Tuning a minibinder against a Bradyrhizobium tetratricopeptide repeat protein

The target is a tetratricopeptide repeat protein from Bradyrhizobium: MDPRKRRVGAASYERIRRFDLADQAYAQAIRLGGETVQILNDQGYSYMLRGNLSAARRKFEKAYSLDPGNPVIANNLELLNGSRRFIERPPNNQP

The starting minibinder is: MSLEEVLDEQIENVLKAAEKAKNNPKKASYLYILAALLALADLPVDDEAARKAMIETAEAFYEKVSSSSDSSKEEIELAEKALNLVYSASKS

Modelled complex:
Amino acid sequence: MDPRKRRVGAASYERIRRFDLADQAYAQAIRLGGETVQILNDQGYSYMLRGNLSAARRKFEKAYSLDPGNPVIANNLELLNGSRRFIERPPNNQP
Amino acid sequence: MSLEEVLDEQIENVLKAAEKAKNNPKKASYLYILAALLALADLPVDDEAARKAMIETAEAFYEKVSSSSDSSKEEIELAEKALNLVYSASKS
Repeated sequence: MDPRKRRVGAASYERIRRFDLADQAYAQAIRLGGETVQILNDQGYSYMLRGNLSAARRKFEKAYSLDPGNPVIANNLELLNGSRRFIERPPNNQP
Repeated sequence: MSLEEVLDEQIENVLKAAEKAKNNPKKASYLYILAALLALADLPVDDEAARKAMIETAEAFYEKVSSSSDSSKEEIELAEKALNLVYSASKS
């Protein structure tokens, strides 16, 4: 480990280490059980935590393509759309 | 022991369990996913719906481990502790 990187805030290194661990664990899960809708969905949440909404969207969209109409994945895409501060939804979709 | 140190210890334990379970790829995959969720558990989530969804995912994968017919008592206890830490970390 580069000693100069220890002078950056410890919280920053801890976040990076946690994302590296999560990415390695997802990679192992994919290698063993395949790239499933649930794994893609979890990866999407991980990218949201990193603030990478475009990567999160790509993961959720891939999950949706594997299981079209999945309400969990549809809600996740809606969550990303809601973070844009406005929703152009048809009114007749309300319960 | 701090929450961060407890999380790090449990992540390592779950990863070791996942590696030992590689002869059952589905169970090993579930354990790896729980380790990933633990790694992210104390990071802030800006949206309450996203936080709830991450917790529900951890609950789902705990259920997959605990309901598997070949899961040992030790594996089920590790998954349960992982879920409880996700709950604890999500409140901080």

Nothing here was measured, and every structure and outcome is a computed prediction.

The A49P change seems to help predicted binding. Ala49, in the binder's third helix, only grazes target Leu79, and the proline lies just as lightly against target Tyr45. The gains are elsewhere: binder Ile33, Ala50 and Thr57 now rest against target Tyr26, Tyr45 and Asp42, respectively. Proline restricts the backbone, so it may work by adjusting how the helix is seated. This candidate becomes the parent.

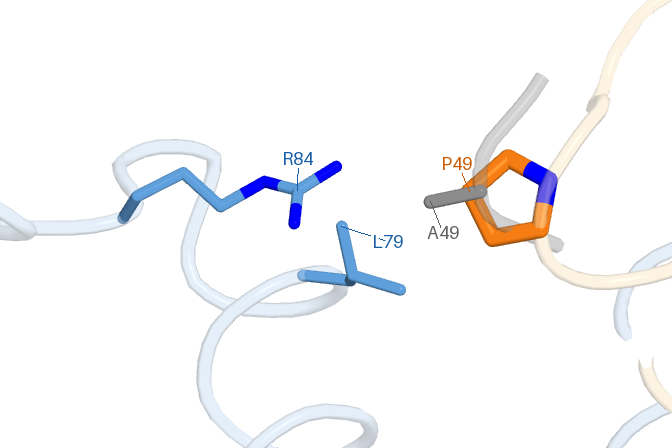
A49P is shown with target Leu79 and Arg84, with the old side chain gray, the new one orange and the target's residues blue. These views use one predicted model apiece and draw its polar contacts as dashes; the description keeps to bonds found in a majority of the models.

Applied to this parent, L43Y is predicted to be very detrimental to binding. Leu43, in the binder's second helix, lies against target Arg15 and Phe19, and with tyrosine there the binder can no longer be placed reliably. A longer, more rigid side chain may be hard to accommodate in this particular background, but there are no trustworthy contacts to confirm that. The parent stays.

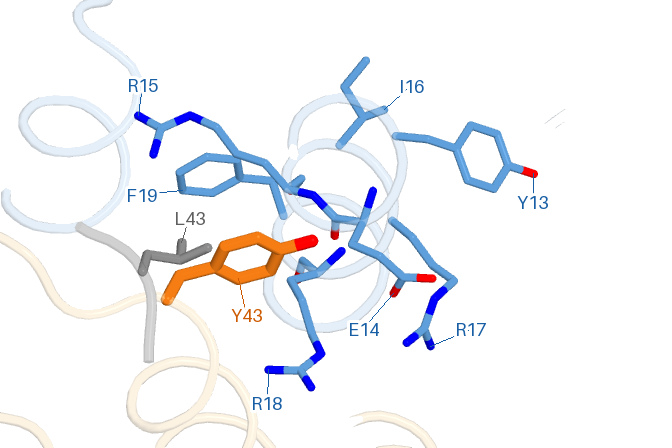
L43Y is laid onto the parent's pose, near target Arg15, Arg18 and Phe19.

A39S+D47F is expected to leave binding about as it is. Binder Ser39 does what the alanine did, touching target Arg18 and Ala22 and hydrogen bonding to that arginine through its backbone. In the binder's loop, Phe47 covers target Met48 and Leu79, where Asp47 only brushed the methionine. The extra hydrophobic contact brings no net gain, and neither change is kept.

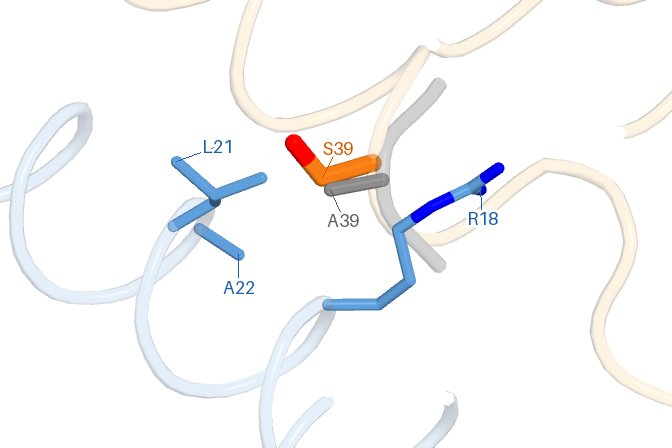
A39S is shown beside target Arg18, Leu21 and Ala22.

E4V+L7K+L40F is worth a look, because it severely impairs modelled binding. In the parent's first helix, Glu4 touches target Glu14 and makes a backbone hydrogen bond to target Arg18, which binder Leu7 just reaches. Binder Leu40 nestles among target Phe19, Ala22 and Ser46. The candidate has no dependable docking. A lysine near that arginine could be repelled, though the three changes cannot be separated here, and all are dropped.

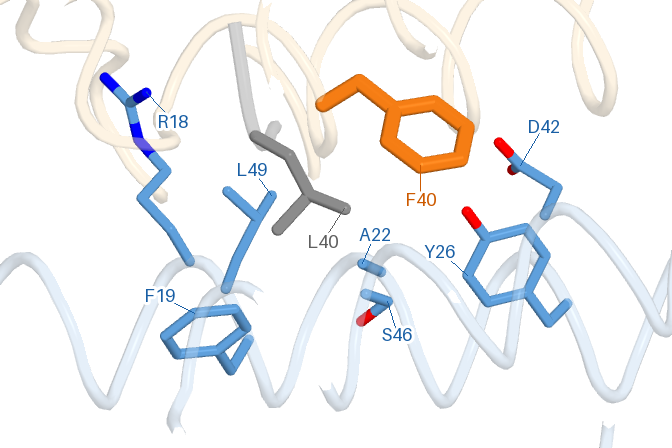
L40F is superimposed on the parent's pose, among target Phe19, Ala22, Ser46 and Leu49.

The L40W+D47Y pair seems to hurt badly in the prediction. Binder Trp40 gives up the leucine's contacts with target Phe19, Ala22 and Ser46, instead hydrogen bonding to target Tyr26 and leaning on Leu49. Binder Tyr47 settles against target Met48. Meanwhile binder Ile11 and Ala39 lose, respectively, a contact and a backbone hydrogen bond with target Arg18, and binder Ile33 leaves target Tyr26. The indole may be too large to let the helix sit properly. The parent is retained.

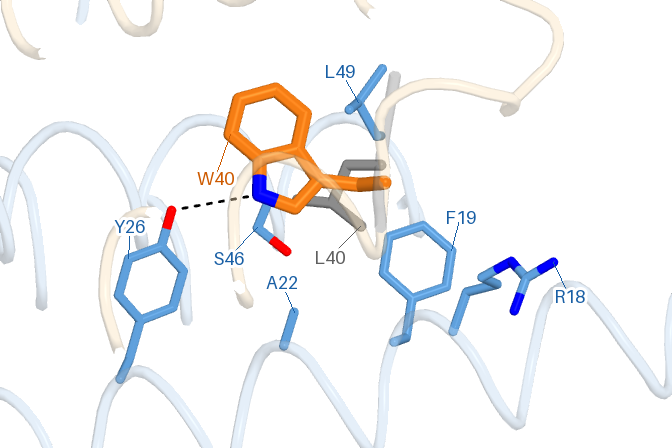
L40W is shown with target Phe19, Tyr26, Ser46 and Leu49.

In this binder, D8H+L40N is predicted to be strongly detrimental. Binder Asp8 forms salt bridges with target Arg17 and Arg18, whereas histidine hardly reaches them. Binder Asn40 hydrogen bonds to target Tyr26 and Ser46 but abandons Phe19 and Ala22, and the backbone bond from binder Ala39 to target Arg18 goes again. The new hydrogen bonds apparently cannot repay the lost charge pairing and nonpolar burial, and the pair is discarded.

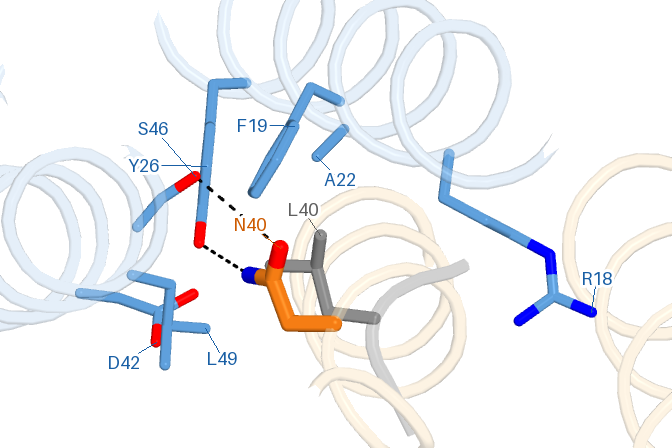
L40N is shown with target Phe19, Ala22, Tyr26 and Ser46.

K22F is expected to weaken binding greatly. Lys22, in a binder loop, lies on target Leu32 and close to target Arg31. Removing that like-charge pairing sounds attractive, but the phenylalanine finds no lasting contact and the binder docks differently. The local contacts do not readily explain so large an effect. Lys22 stays.

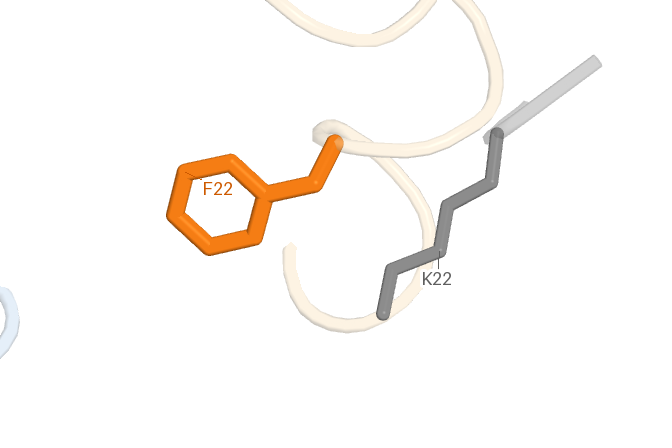
K22F is shown with the parent laid onto the new pose, and no target residue is near enough to draw.

K22D+A36Y deserves a look, since it sharply impairs predicted binding. No reliable complex emerges. Aspartate at binder position 22 could in principle complement target Arg31, but it removes the long side chain that reached target Leu32. Binder Ala36 sits against target Ala22 and Tyr26, where helix meets helix and a tyrosine probably has little room. Either change could be responsible, and neither is kept.

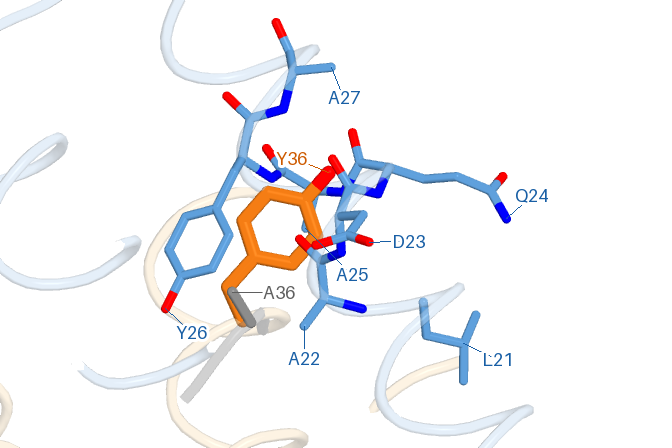
A36Y is laid onto the parent's pose, facing target Ala22, Ala25 and Tyr26.

The A39S+L40E+S66E combination seems to do serious harm to modelled binding. The binder shifts, so that its Ser39 bonds to the backbone of target Lys5 and its Glu40 forms a salt bridge with target Arg6. Binder Glu4 loses its hold on target Glu14 and Arg18, and binder position 66 has no stable contact before or after. Since A39S was tolerated earlier, the likeliest cause is a charge placed in the largely nonpolar site beside target Phe19. The parent stands.

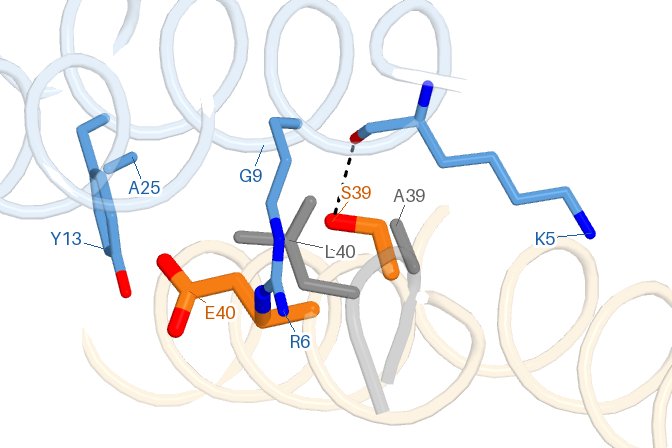
L40E and A39S are shown near target Lys5, Arg6 and Tyr13, with the parent laid onto the new pose.

Applied to the parent, E4P+A28S+A36G is predicted to be highly detrimental. The docking becomes uncertain. Binder Ala28 only skimmed target Leu32, but glycine at 36 removes the methyl group facing target Ala22 and Tyr26, and proline replaces the Glu4 that met target Glu14 and Arg18. Glycine and proline can also destabilize helices, so the trouble may lie in either fold or fit. None is carried forward.

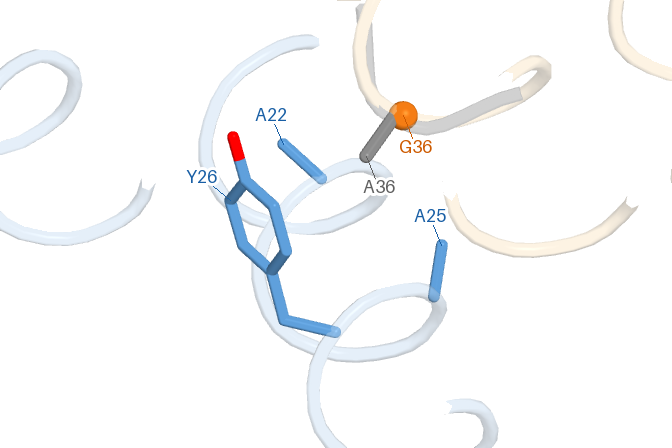
A36G is superimposed on the parent's pose, opposite target Ala22, Ala25 and Tyr26.

P25L+K64R is expected to weaken binding severely. Pro25, early in the binder's second helix, rests on target Leu32, while Lys64 in its third helix scarcely meets target Gln38. The candidate has no well-defined placement. The proline may both shape the start of its helix and supply a compact contact, though this pair does not isolate it. Both original residues remain.

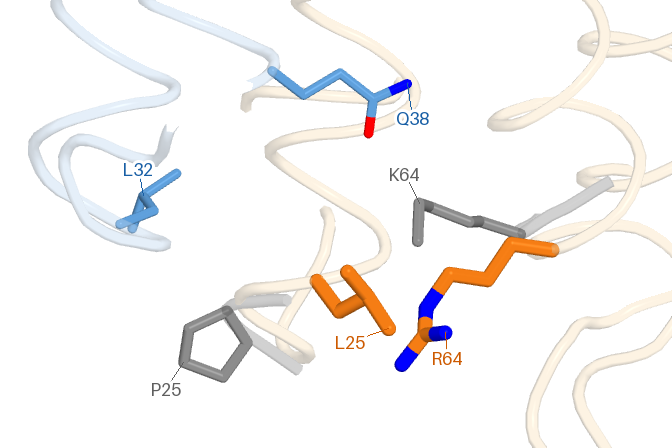
P25L and K64R are laid onto the parent's pose, with target Leu32 and Gln38.

S29D+D42N is worth examining, because it greatly impairs computed binding. Binder Ser29 tucks against target Ala29 and Leu32 and hydrogen bonds to the alanine's backbone, and binder Asp42 forms a salt bridge with target Arg18. Aspartate cannot donate a hydrogen bond as serine does, and asparagine lacks the charge for a salt bridge. Either loss might explain why no convincing complex forms, and the parent is unchanged.

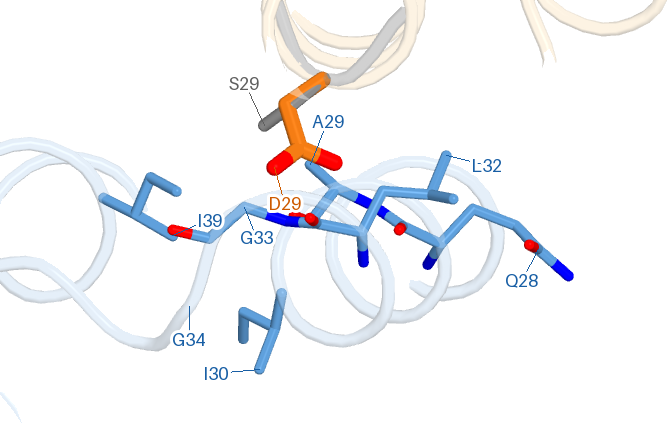
S29D is laid onto the parent's pose, beside target Ala29, Leu32 and Gly33.

The L7V+L40F pair seems to do little to predicted binding. Binder Val7 meets target Arg18 more fully than the leucine did. Binder Phe40 keeps target Phe19, Ala22 and Ser46 and adds Leu49, while binder Ala50 loses target Tyr45. Phenylalanine can evidently fit here, which points toward E4V or L7K in the earlier loss with L40F. With no clear gain, the pair is not adopted.

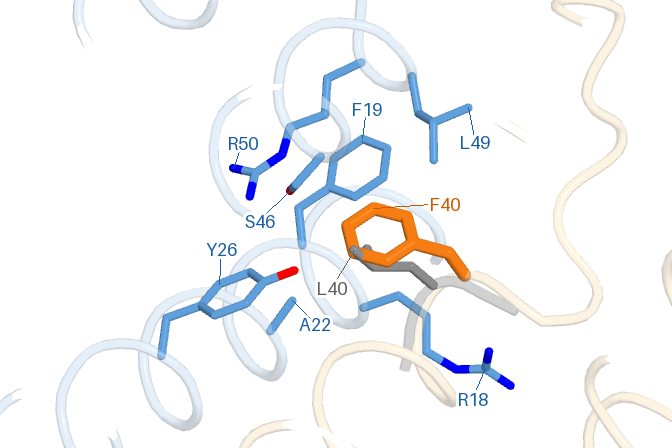
L40F is shown among target Phe19, Ala22, Ser46 and Leu49.

In this binder, E4D+A36G+V45E is predicted to be very damaging, leaving no dependable docking. Binder position 4 keeps its charge near target Glu14 on a shorter side chain, glycine again removes the methyl facing target Ala22 and Tyr26, and binder Val45, which rested on target Leu49, becomes charged. A36G is a plausible culprit, but so is an acid beside a leucine. All three are dropped.

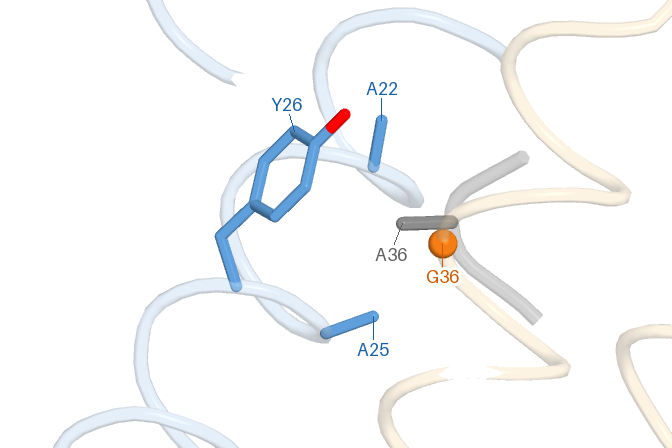
A36G is laid onto the parent's pose, facing target Ala22, Ala25 and Tyr26.

P25M+Y32I+A50F is expected to weaken binding drastically. Binder Tyr32 spreads across target Ala25, Gln28, Ala29 and Leu32, a surface that isoleucine probably cannot cover. Binder Pro25 and Ala50, against target Leu32 and Tyr45 respectively, both become bulkier. The complex is too uncertain to apportion blame, and the parent stays.

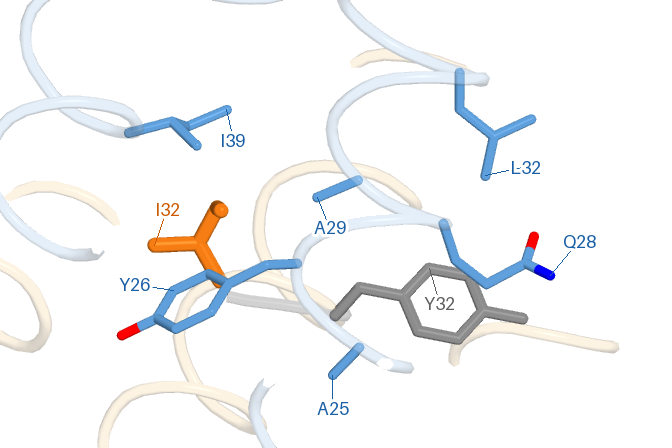
Y32I is superimposed on the parent's pose, with target Ala25, Gln28, Ala29 and Leu32.

L43Y+T57S+F61N is worth a look, because it improves predicted binding. In the binder's third helix, Thr57 and Phe61 simply lie against target Asp42 and Gln38, whereas Ser57 and Asn61 hydrogen bond to those same partners, a natural match for a polar patch. Binder Tyr43 keeps target Arg15 and trades Phe19 for Leu49, while binder Ile33 and Ala39 lose contact with target Tyr26 and Ala22. L43Y alone was very damaging, so perhaps the smaller third-helix residues let the binder settle in a way that accommodates the ring. All three changes enter the new parent.

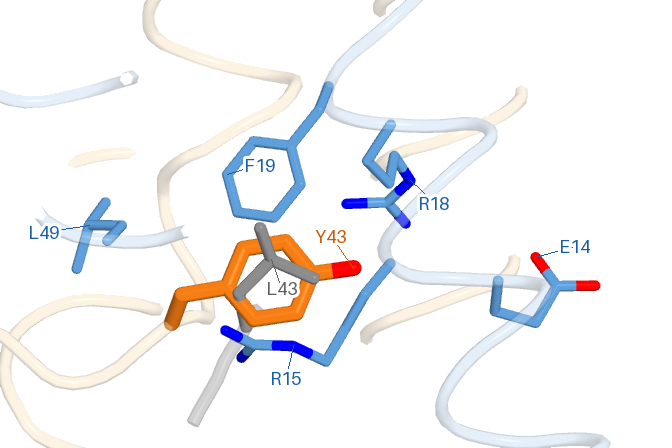
L43Y is shown with target Arg15, Arg18, Phe19 and Leu49.

The L40I+P44A pair seems to help modelled binding. Binder Ile40 keeps target Phe19 and Ser46 but gives up the leucine's contacts with target Ala22 and Leu49. Binder Ala44 now meets that Leu49, where the proline had no lasting partner, and binder Ala39 regains target Ala22. Removing a proline may relax the end of the second helix, though neither change is isolated. Both are kept.

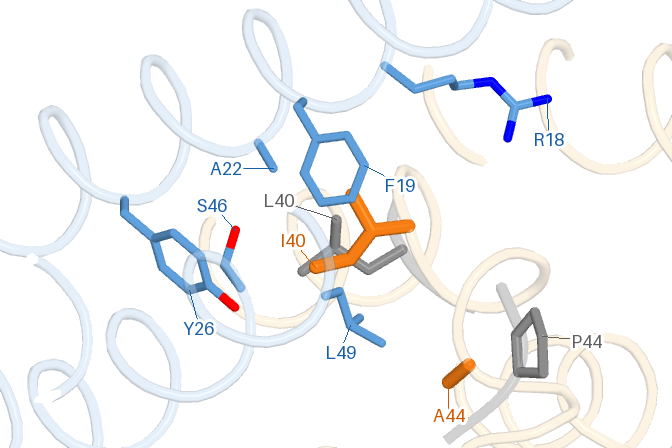
L40I and P44A are shown with target Phe19, Ala22, Ser46 and Leu49.

Applied to this parent, L38W is predicted to be strongly detrimental. Binder Leu38 only brushes target Arg18, and the tryptophan makes no stable contact. The binder shifts, its Asp8 losing the salt bridge to target Arg18 and its Ser29 leaving target Leu32. The bulky ring may act indirectly, by disturbing the binder's own packing. The change is dropped.

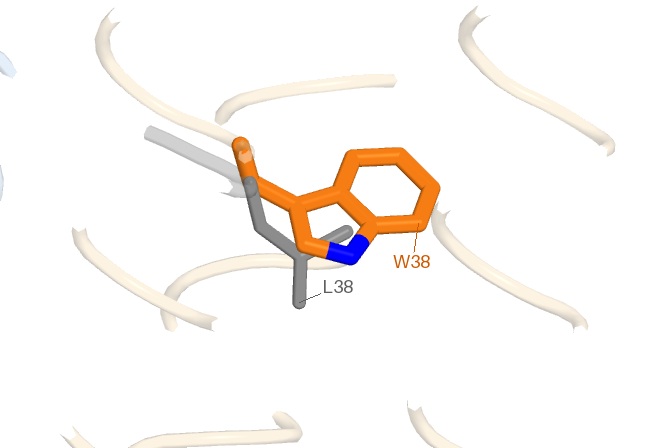
L38W is shown with the parent laid onto the new pose, and no target residue is near enough to draw.

The best design carries L40I+L43Y+P44A+A49P+T57S+F61N, has a confidently modelled interface, and is predicted to bind far better than the start: MSLEEVLDEQIENVLKAAEKAKNNPKKASYLYILAALLAIADYAVDDEPARKAMIESAEANYEKVSSSSDSSKEEIELAEKALNLVYSASKS

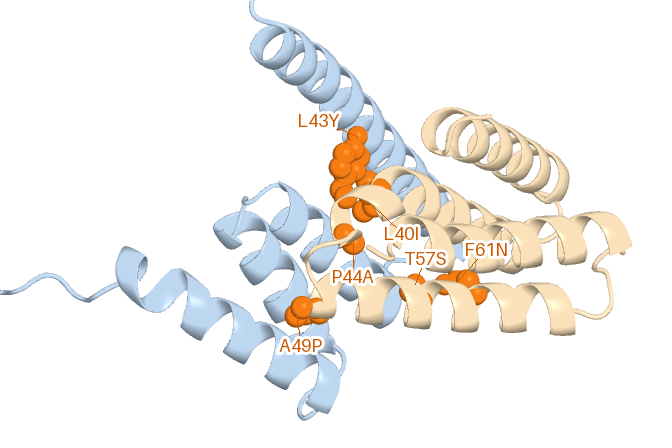
The whole final complex is shown with the target pale blue, the binder pale orange and the side chains that differ from the start as orange spheres.

The predictions favor a binder whose second helix lies snugly along the target. Binder Pro25, Ser29, Tyr32 and Ile33 cover the patch around target Ala29 and Leu32, and a small Ala36 faces target Ala22 and Tyr26. Binder position 40 suits a nonpolar side chain beside target Phe19: leucine, isoleucine and phenylalanine are accommodated, while candidates with tryptophan, asparagine or glutamate fare badly. On the flanks, the predictions favor acids at binder positions 8 and 42 for target Arg18, alanines at 44, 50 and 53 against target Tyr45 and Leu49, and small hydrogen-bonding side chains at 57 and 61 for target Asp42 and Gln38. Proline at binder position 49 is the only gain shown in isolation.

The predictions argue against K22F, L38W, and L43Y on its own. More tentatively, since the changes came in groups, they disfavor glycine or bulk at binder position 36, new charges at 7, 29 or 45, and replacing binder Pro25 or Tyr32.